User: A lone tryptophan sits in a site made of helices, a strand and loops on the Primosomal replication protein PriB/PriC domain protein from Alteromonadales. What does a nanobody need to bind there?

The target sequence is: MTKTQCQQMIDAYFQAELDVLDGKQTTINGKTMTTEDLAEIRAGRLEWERRINAFSRPQGGIKLASFN

The starting nanobody is: QVQLVESGGGLVQPGGSLRLSCVASGFTGDPFSNWYMGWFRQAPGKEREGLSLINGVGPSITSYSDSVKGRFTISRDNAKNTVYLQMNSLKPEDTAVYYCARLTRFSLSESDVDYWGQGTQVTVSS

This is the structural model for those sequences.
Amino acid sequence: MTKTQCQQMIDAYFQAELDVLDGKQTTINGKTMTTEDLAEIRAGRLEWERRINAFSRPQGGIKLASFN
Amino acid sequence: QVQLVESGGGLVQPGGSLRLSCVASGFTGDPFSNWYMGWFRQAPGKEREGLSLINGVGPSITSYSDSVKGRFTISRDNAKNTVYLQMNSLKPEDTAVYYCARLTRFSLSESDVDYWGQGTQVTVSS
Repeated sequence: MTKTQCQQMIDAYFQAELDVLDGKQTTINGKTMTTEDLAEIRAGRLEWERRINAFSRPQGGIKLASFN
Repeated sequence: QVQLVESGGGLVQPGGSLRLSCVASGFTGDPFSNWYMGWFRQAPGKEREGLSLINGVGPSITSYSDSVKGRFTISRDNAKNTVYLQMNSLKPEDTAVYYCARLTRFSLSESDVDYWGQGTQVTVSS
């Protein structure tokens, strides 16, 4: 996945959340989403935010063992 | 230059079905699979309205306006650079010119459209 594709997914999940709150019909992978699914939609957005953040990090693997 | 060409419009009786196709072509440097796509329509004497959205790659996310929810389904075939609109349970008020569009944001606003198709006429009449 490219950085652009990750951002597109973030934007789509954000709009999906807004559309569900507005009462529009929104589907994700064929499932119709309701307000009871908002936590799932937010989790999807956060997952893609984690993926896009990997493009902005320096090569931090060397320091990963040094910090908590 | 991006070009979008709709087809599949026509005359249909109320309660009938039609399937619209929109074939994309042209070089943009960004593949069709990355594009947000949508369908809009304009009825005589009315403003153009957004009907449906679909994302590019990743989990499939679609959205529908209240006017068409439960009756229309957007889908795409990235291998054919094509987006579809399946229209079921058609009503006389669905009579309009239908436009395929590429969107710069995942929204049903025409202000977010950067390329329009030329439109295909759908007429629902008894």

Reply: Comparing mutations round by round, each against the best design so far, can suggest an answer. All structures and effects here are a model's predictions, plausible but untested by measurement. Residues are numbered sequentially along each chain, with no antibody scheme.

User: Does I61V reduce the binder's affinity for the target?

Reply: Yes, it is predicted to reduce it. The binder's Ile61, in CDR2, rests against the target's Ala12, Tyr13 and Ile28, between helix and strand. With valine, no reliable binding pose emerges, perhaps because the shorter side chain underfills this hydrophobic space. Ile61 stays.

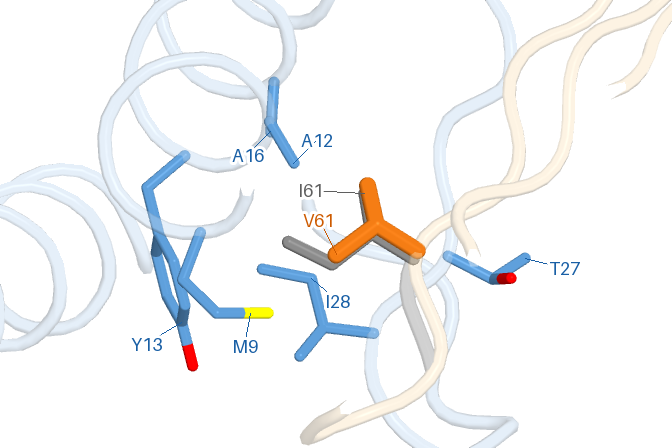
I61V is shown with the old side chain gray, the new one orange and target residues blue, including Ala12, Tyr13 and Ile28. Each close-up shows one of several predicted models, with close polar atoms joined by dashes; a bond that most other predictions lack is treated as absent in the text.

User: Does Y36K with I61E raise, lower or preserve binding?

Reply: It lowers predicted binding sharply. The binder's Tyr36, in CDR1, lies against target Gln8 and hydrogen-bonds to its backbone, while Ile61 supplies nonpolar packing. The doubly charged variant cannot be placed with confidence and is dropped. Burying glutamate is probably costly, but this round cannot separate the two effects.

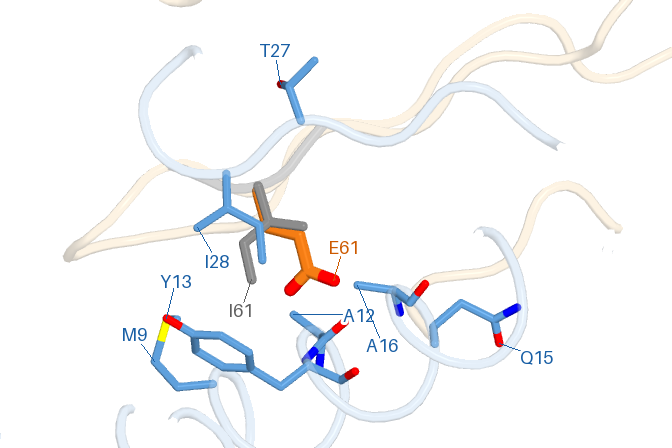
I61E is shown with the variant laid onto the earlier design's pose, near target Ala12, Tyr13 and Ile28.

User: How does Y36K alone bind compared with the best design so far?

Reply: It is predicted to bind much more weakly, again without a dependable pose, so this mutation is damaging by itself. Flexible, charged lysine probably cannot replace a ring that both covers target Gln8 and positions a hydroxyl at its backbone. Tyr36 stays.

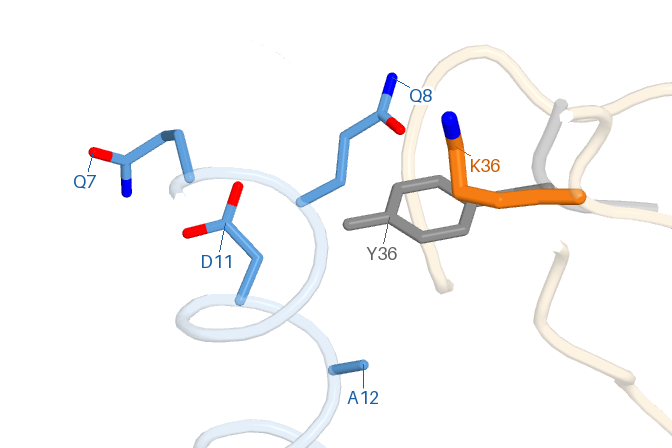
Y36K is shown with target Gln7, Gln8, Asp11 and Ala12.

User: Rate S33N as a change to binding.

Reply: Neutral, most likely, by the prediction. Neither serine nor asparagine at this CDR1 position keeps steady contact with the target, so there seems little to gain or lose. Ser33 stays.

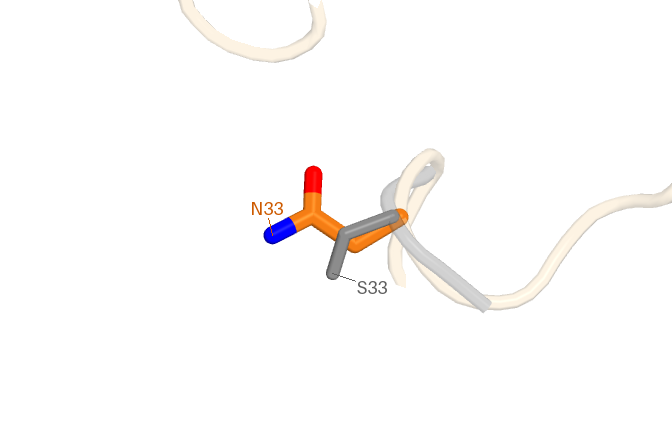
S33N is shown with no target residue close enough to draw.

User: Does N34H outperform the best design so far?

Reply: No, it underperforms in the model. The binder's Asn34, in CDR1, hydrogen-bonds to target Gln5 and, through its backbone, to Gln8. Histidine makes the same bonds, so the contacts do not explain the loss. Asn34 stays.

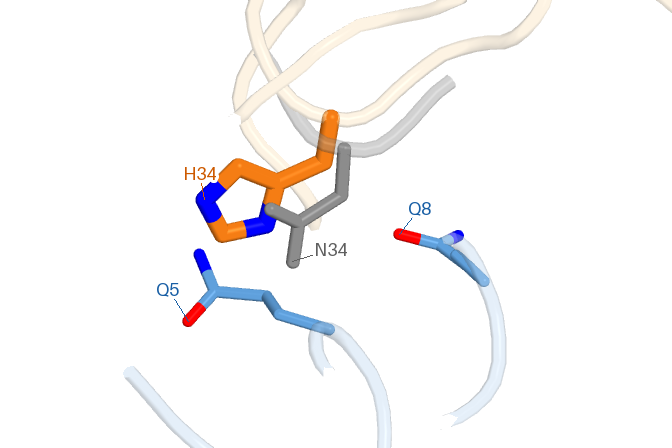
N34H is shown with target Gln5 and Gln8.

User: Does N34S favor or disfavor binding?

Reply: It is predicted to disfavor binding. Serine loses the hydrogen bonds to target Gln5 and Gln8 and only grazes Gln8. It may be too short, although histidine shows that keeping the bonds is not enough. Asparagine's particular size and shape seem to suit this spot, and it is retained.

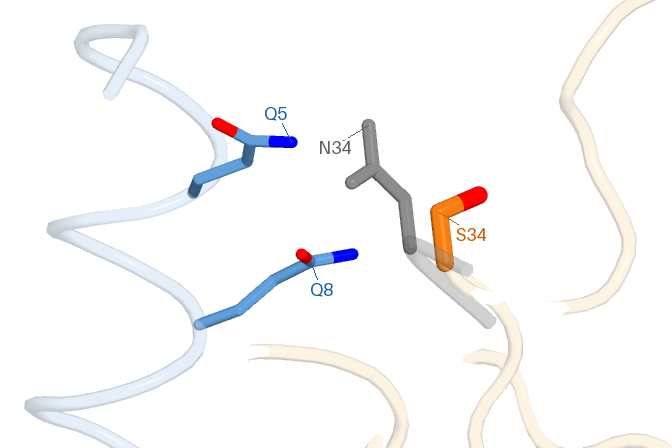
N34S is shown with target Gln5 and Gln8.

User: Does S60I reduce affinity?

Reply: No, it raises predicted affinity and is carried forward. Binder position 60, in CDR2, pairs backbone to backbone with target Asn29, and its hydrogen bonds are unchanged, leaving the gain unexplained by contacts. One possibility is that isoleucine, branched close to the backbone, favors the extended shape needed for strand pairing.

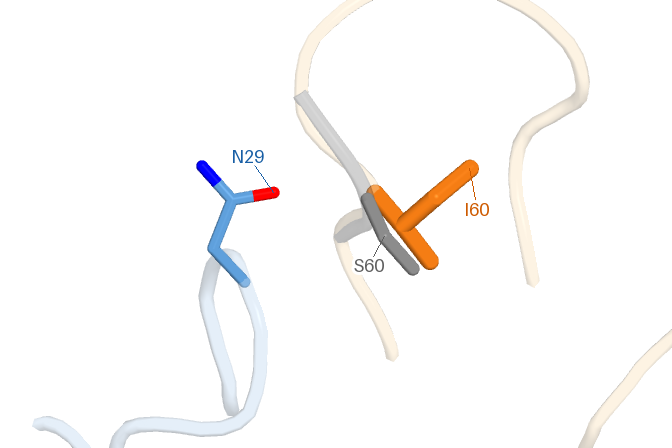
S60I is shown with target Asn29.

User: Does I60V with F106R raise, lower or preserve binding?

Reply: It greatly lowers modelled binding. Beforehand, the binder's Ile60 pairs with target Asn29, and its Phe106, in CDR3, leans on target Ala12 and Gln15. Afterwards, the pose is uncertain. Charged arginine seems a poor match for alanine's nonpolar surface, but neither mutation is tested alone. Both are discarded.

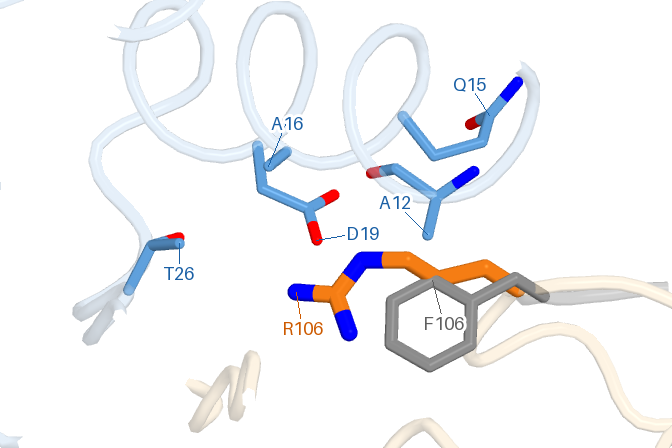
F106R is shown with target residues including Ala12, Gln15 and Asp19.

User: How does G56H bind compared with the best design so far?

Reply: It is expected to bind more weakly. The binder's Gly56, in CDR2, has no lasting target contact, whereas histidine touches and hydrogen-bonds to target Gln8. Added contacts do not account for a loss; perhaps the loop needs glycine's backbone freedom. Gly56 stays.

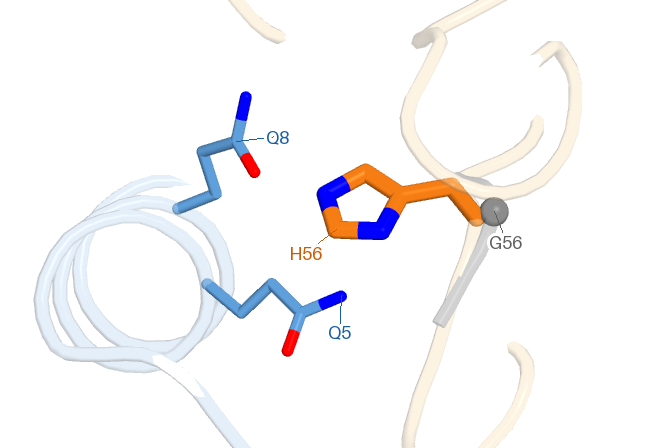
G56H is shown with target Gln5 and Gln8.

User: Rate G58L together with I61T.

Reply: Very harmful, most likely, as computed. The binder's Gly58 only brushes target Met9, while Ile61 sits among Ala12, Tyr13 and Ile28 of the target. The variant has no trustworthy pose and is dropped. Threonine may be too small and polar for that patch, and leucine may strain the loop, but their shares are unknown.

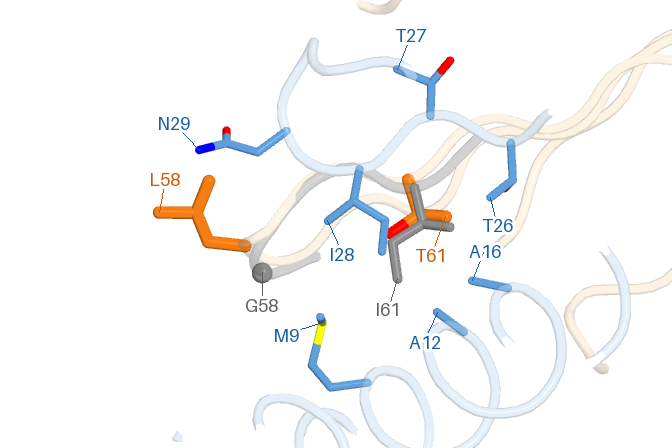
I61T and G58L are shown with target residues including Met9, Ala12 and Ile28.

User: Does I60N with F106I outperform the best design so far?

Reply: No, it is predicted to underperform by a wide margin. With no reliable pose, the fate of the contacts with target Asn29, Ala12 and Gln15 is unclear. Asparagine favors strands less than isoleucine does, and isoleucine lacks phenylalanine's broad ring, so either mutation could contribute. The binder keeps Ile60 and Phe106.

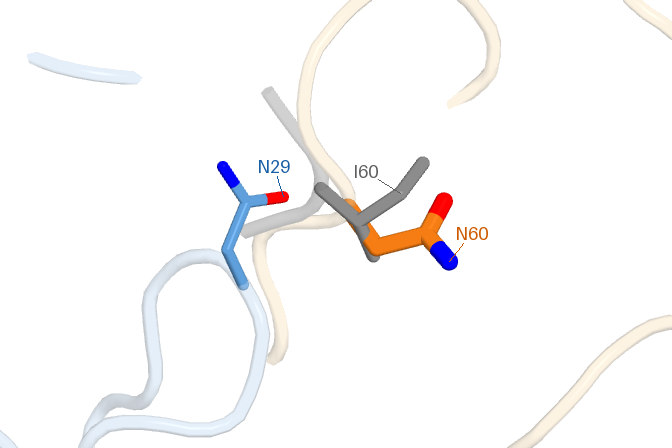
I60N is shown with target Asn29.

User: Does N55Y with V57M favor or disfavor binding?

Reply: The pair favors binding in the model and is carried forward. In the binder's CDR2, Asn55 scarcely reaches target Met9, whereas Tyr55 lies against Gln8 and Met9. Binder Met57 keeps valine's contact with target Gln5 and adds Met9.

Elsewhere, binder Asn34 settles against target Gln5, while binder Pro59 and Leu108 lose contact with target Trp48 and Lys24, respectively. Fuller coverage of the helix may explain the gain, though this round cannot credit either mutation alone.

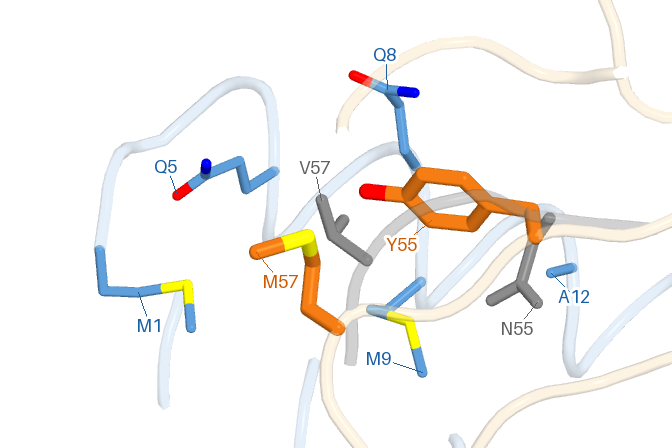
V57M and N55Y are shown with target residues including Gln5, Gln8 and Met9.

User: Does Y36W with G56Q reduce affinity?

Reply: Yes, predicted affinity falls steeply. Binder Trp36 keeps tyrosine's interactions with target Gln8 and adds Asp11, while Gln56, like glycine, only skims target Met9. Binder Tyr55, Met57 and Pro59 gain contact with target Ala12, Met1 and Trp48, respectively.

However, binder Ile61 parts from target Ile28, and binder Thr62 loses a hydrogen bond to target Thr27. The added bulk may shift the binder toward the helices at the strand's expense. Neither mutation can be singled out, and neither is kept.

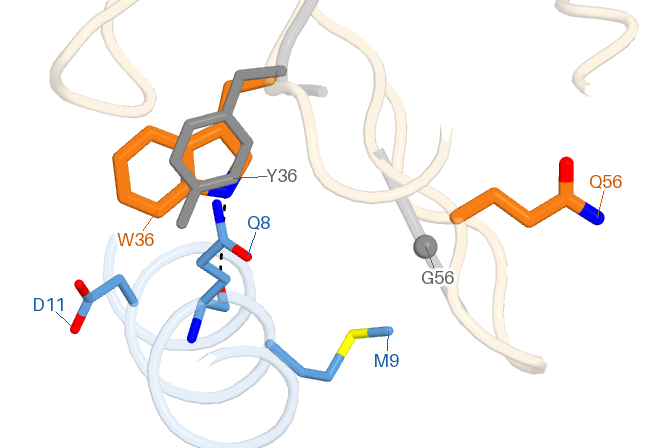
Y36W and G56Q are shown with target Gln8, Met9 and Asp11.

User: Does M57V raise, lower or preserve binding?

Reply: It raises predicted binding and is kept. The binder's restored Val57 touches target Gln5 and Met9, as methionine does, and also Trp48, while binder Tyr55 gains a hydrogen bond to target Gln8. Compact valine may let the loop seat better. Since position 57 is back to valine, the earlier gain can be credited to N55Y.

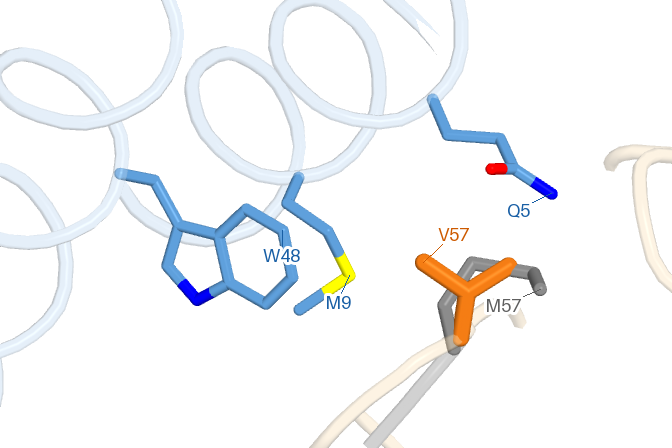
M57V is shown with target Gln5, Met9 and Trp48.

User: How does S33N on this background bind compared with the best design so far?

Reply: It is predicted to bind about equally well. The binder's Ser33 has no steady contact, and asparagine only grazes target Gln5, consistent with a position at the rim of the interface. Ser33 stays.

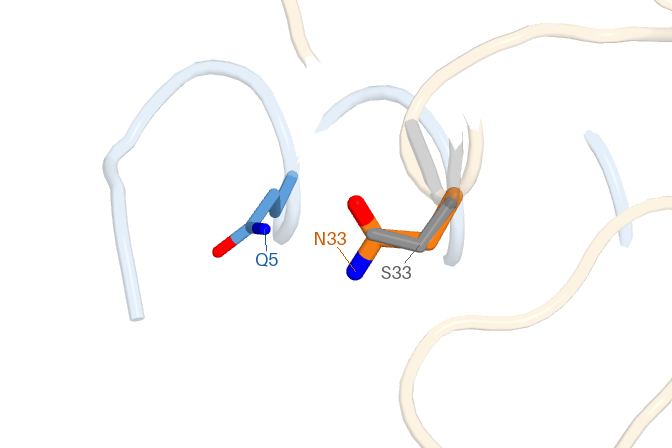
S33N is shown with target Gln5.

User: Rate I60L together with F106V.

Reply: Very harmful, most likely, according to the model. The binder's pairing with target Asn29 and packing against Ala12 and Gln15 give way to an uncertain pose. Valine may be too small to replace the ring, and leucine may support the strand less well, but the effects are not separated. Both are dropped.

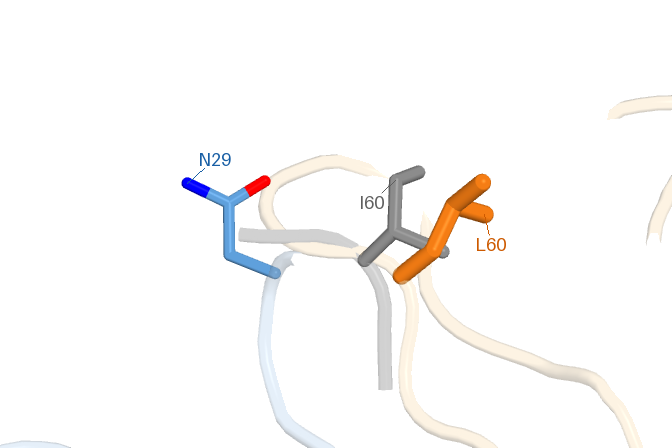
I60L is shown with target Asn29.

User: Which design is best overall?

Reply: The one carrying N55Y and S60I. It is predicted to bind far better than the start, and its interface is modelled with confidence.

Its sequence is: QVQLVESGGGLVQPGGSLRLSCVASGFTGDPFSNWYMGWFRQAPGKEREGLSLIYGVGPIITSYSDSVKGRFTISRDNAKNTVYLQMNSLKPEDTAVYYCARLTRFSLSESDVDYWGQGTQVTVSS

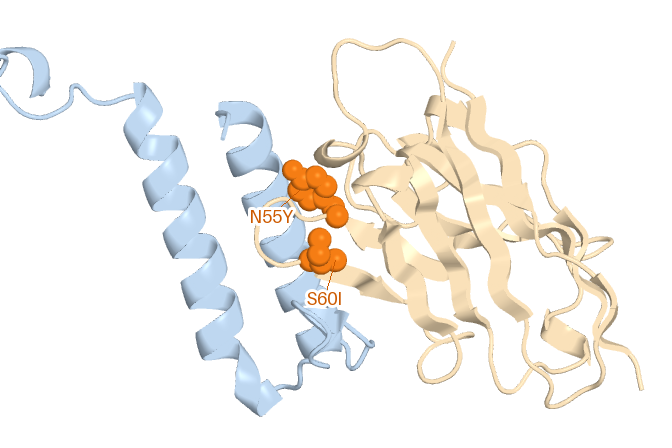
The whole final complex is shown with the target pale blue, the binder pale orange and the side chains changed by N55Y and S60I as orange spheres.

User: What does this target want from a binder?

Reply: The predictions favor holding the target's strand and helices together. Along the strand and its flanking loops, binder Ile60, Thr62 and Tyr64 pair through their backbones with target Asn29, Thr27 and Gln25, with isoleucine preferred over serine at 60. Binder framework residues Ser63, Lys69 and Gly70 add hydrogen bonds to target Asp19, Gly23 and Gln25. Binder Ile61 bridges strand and helix and appears to need its full hydrophobic bulk.

On the helices, the predictions favor aromatic binder residues: Tyr36 at target Gln8, Tyr55 over Gln8 and Met9, and probably Phe106 over Ala12 and Gln15, though it is only changed alongside position 60. They also favor the binder's Asn34 amide at target Gln5 and its compact Val57 beside target Met9 and Trp48.

They argue against lysine at binder position 36, a shorter side chain at 61, histidine or serine at 34 and bulk at 56. More tentatively, they disfavor polar residues at 61, replacing Gly58 or Phe106, and gaining helix contacts at the cost of those along the strand.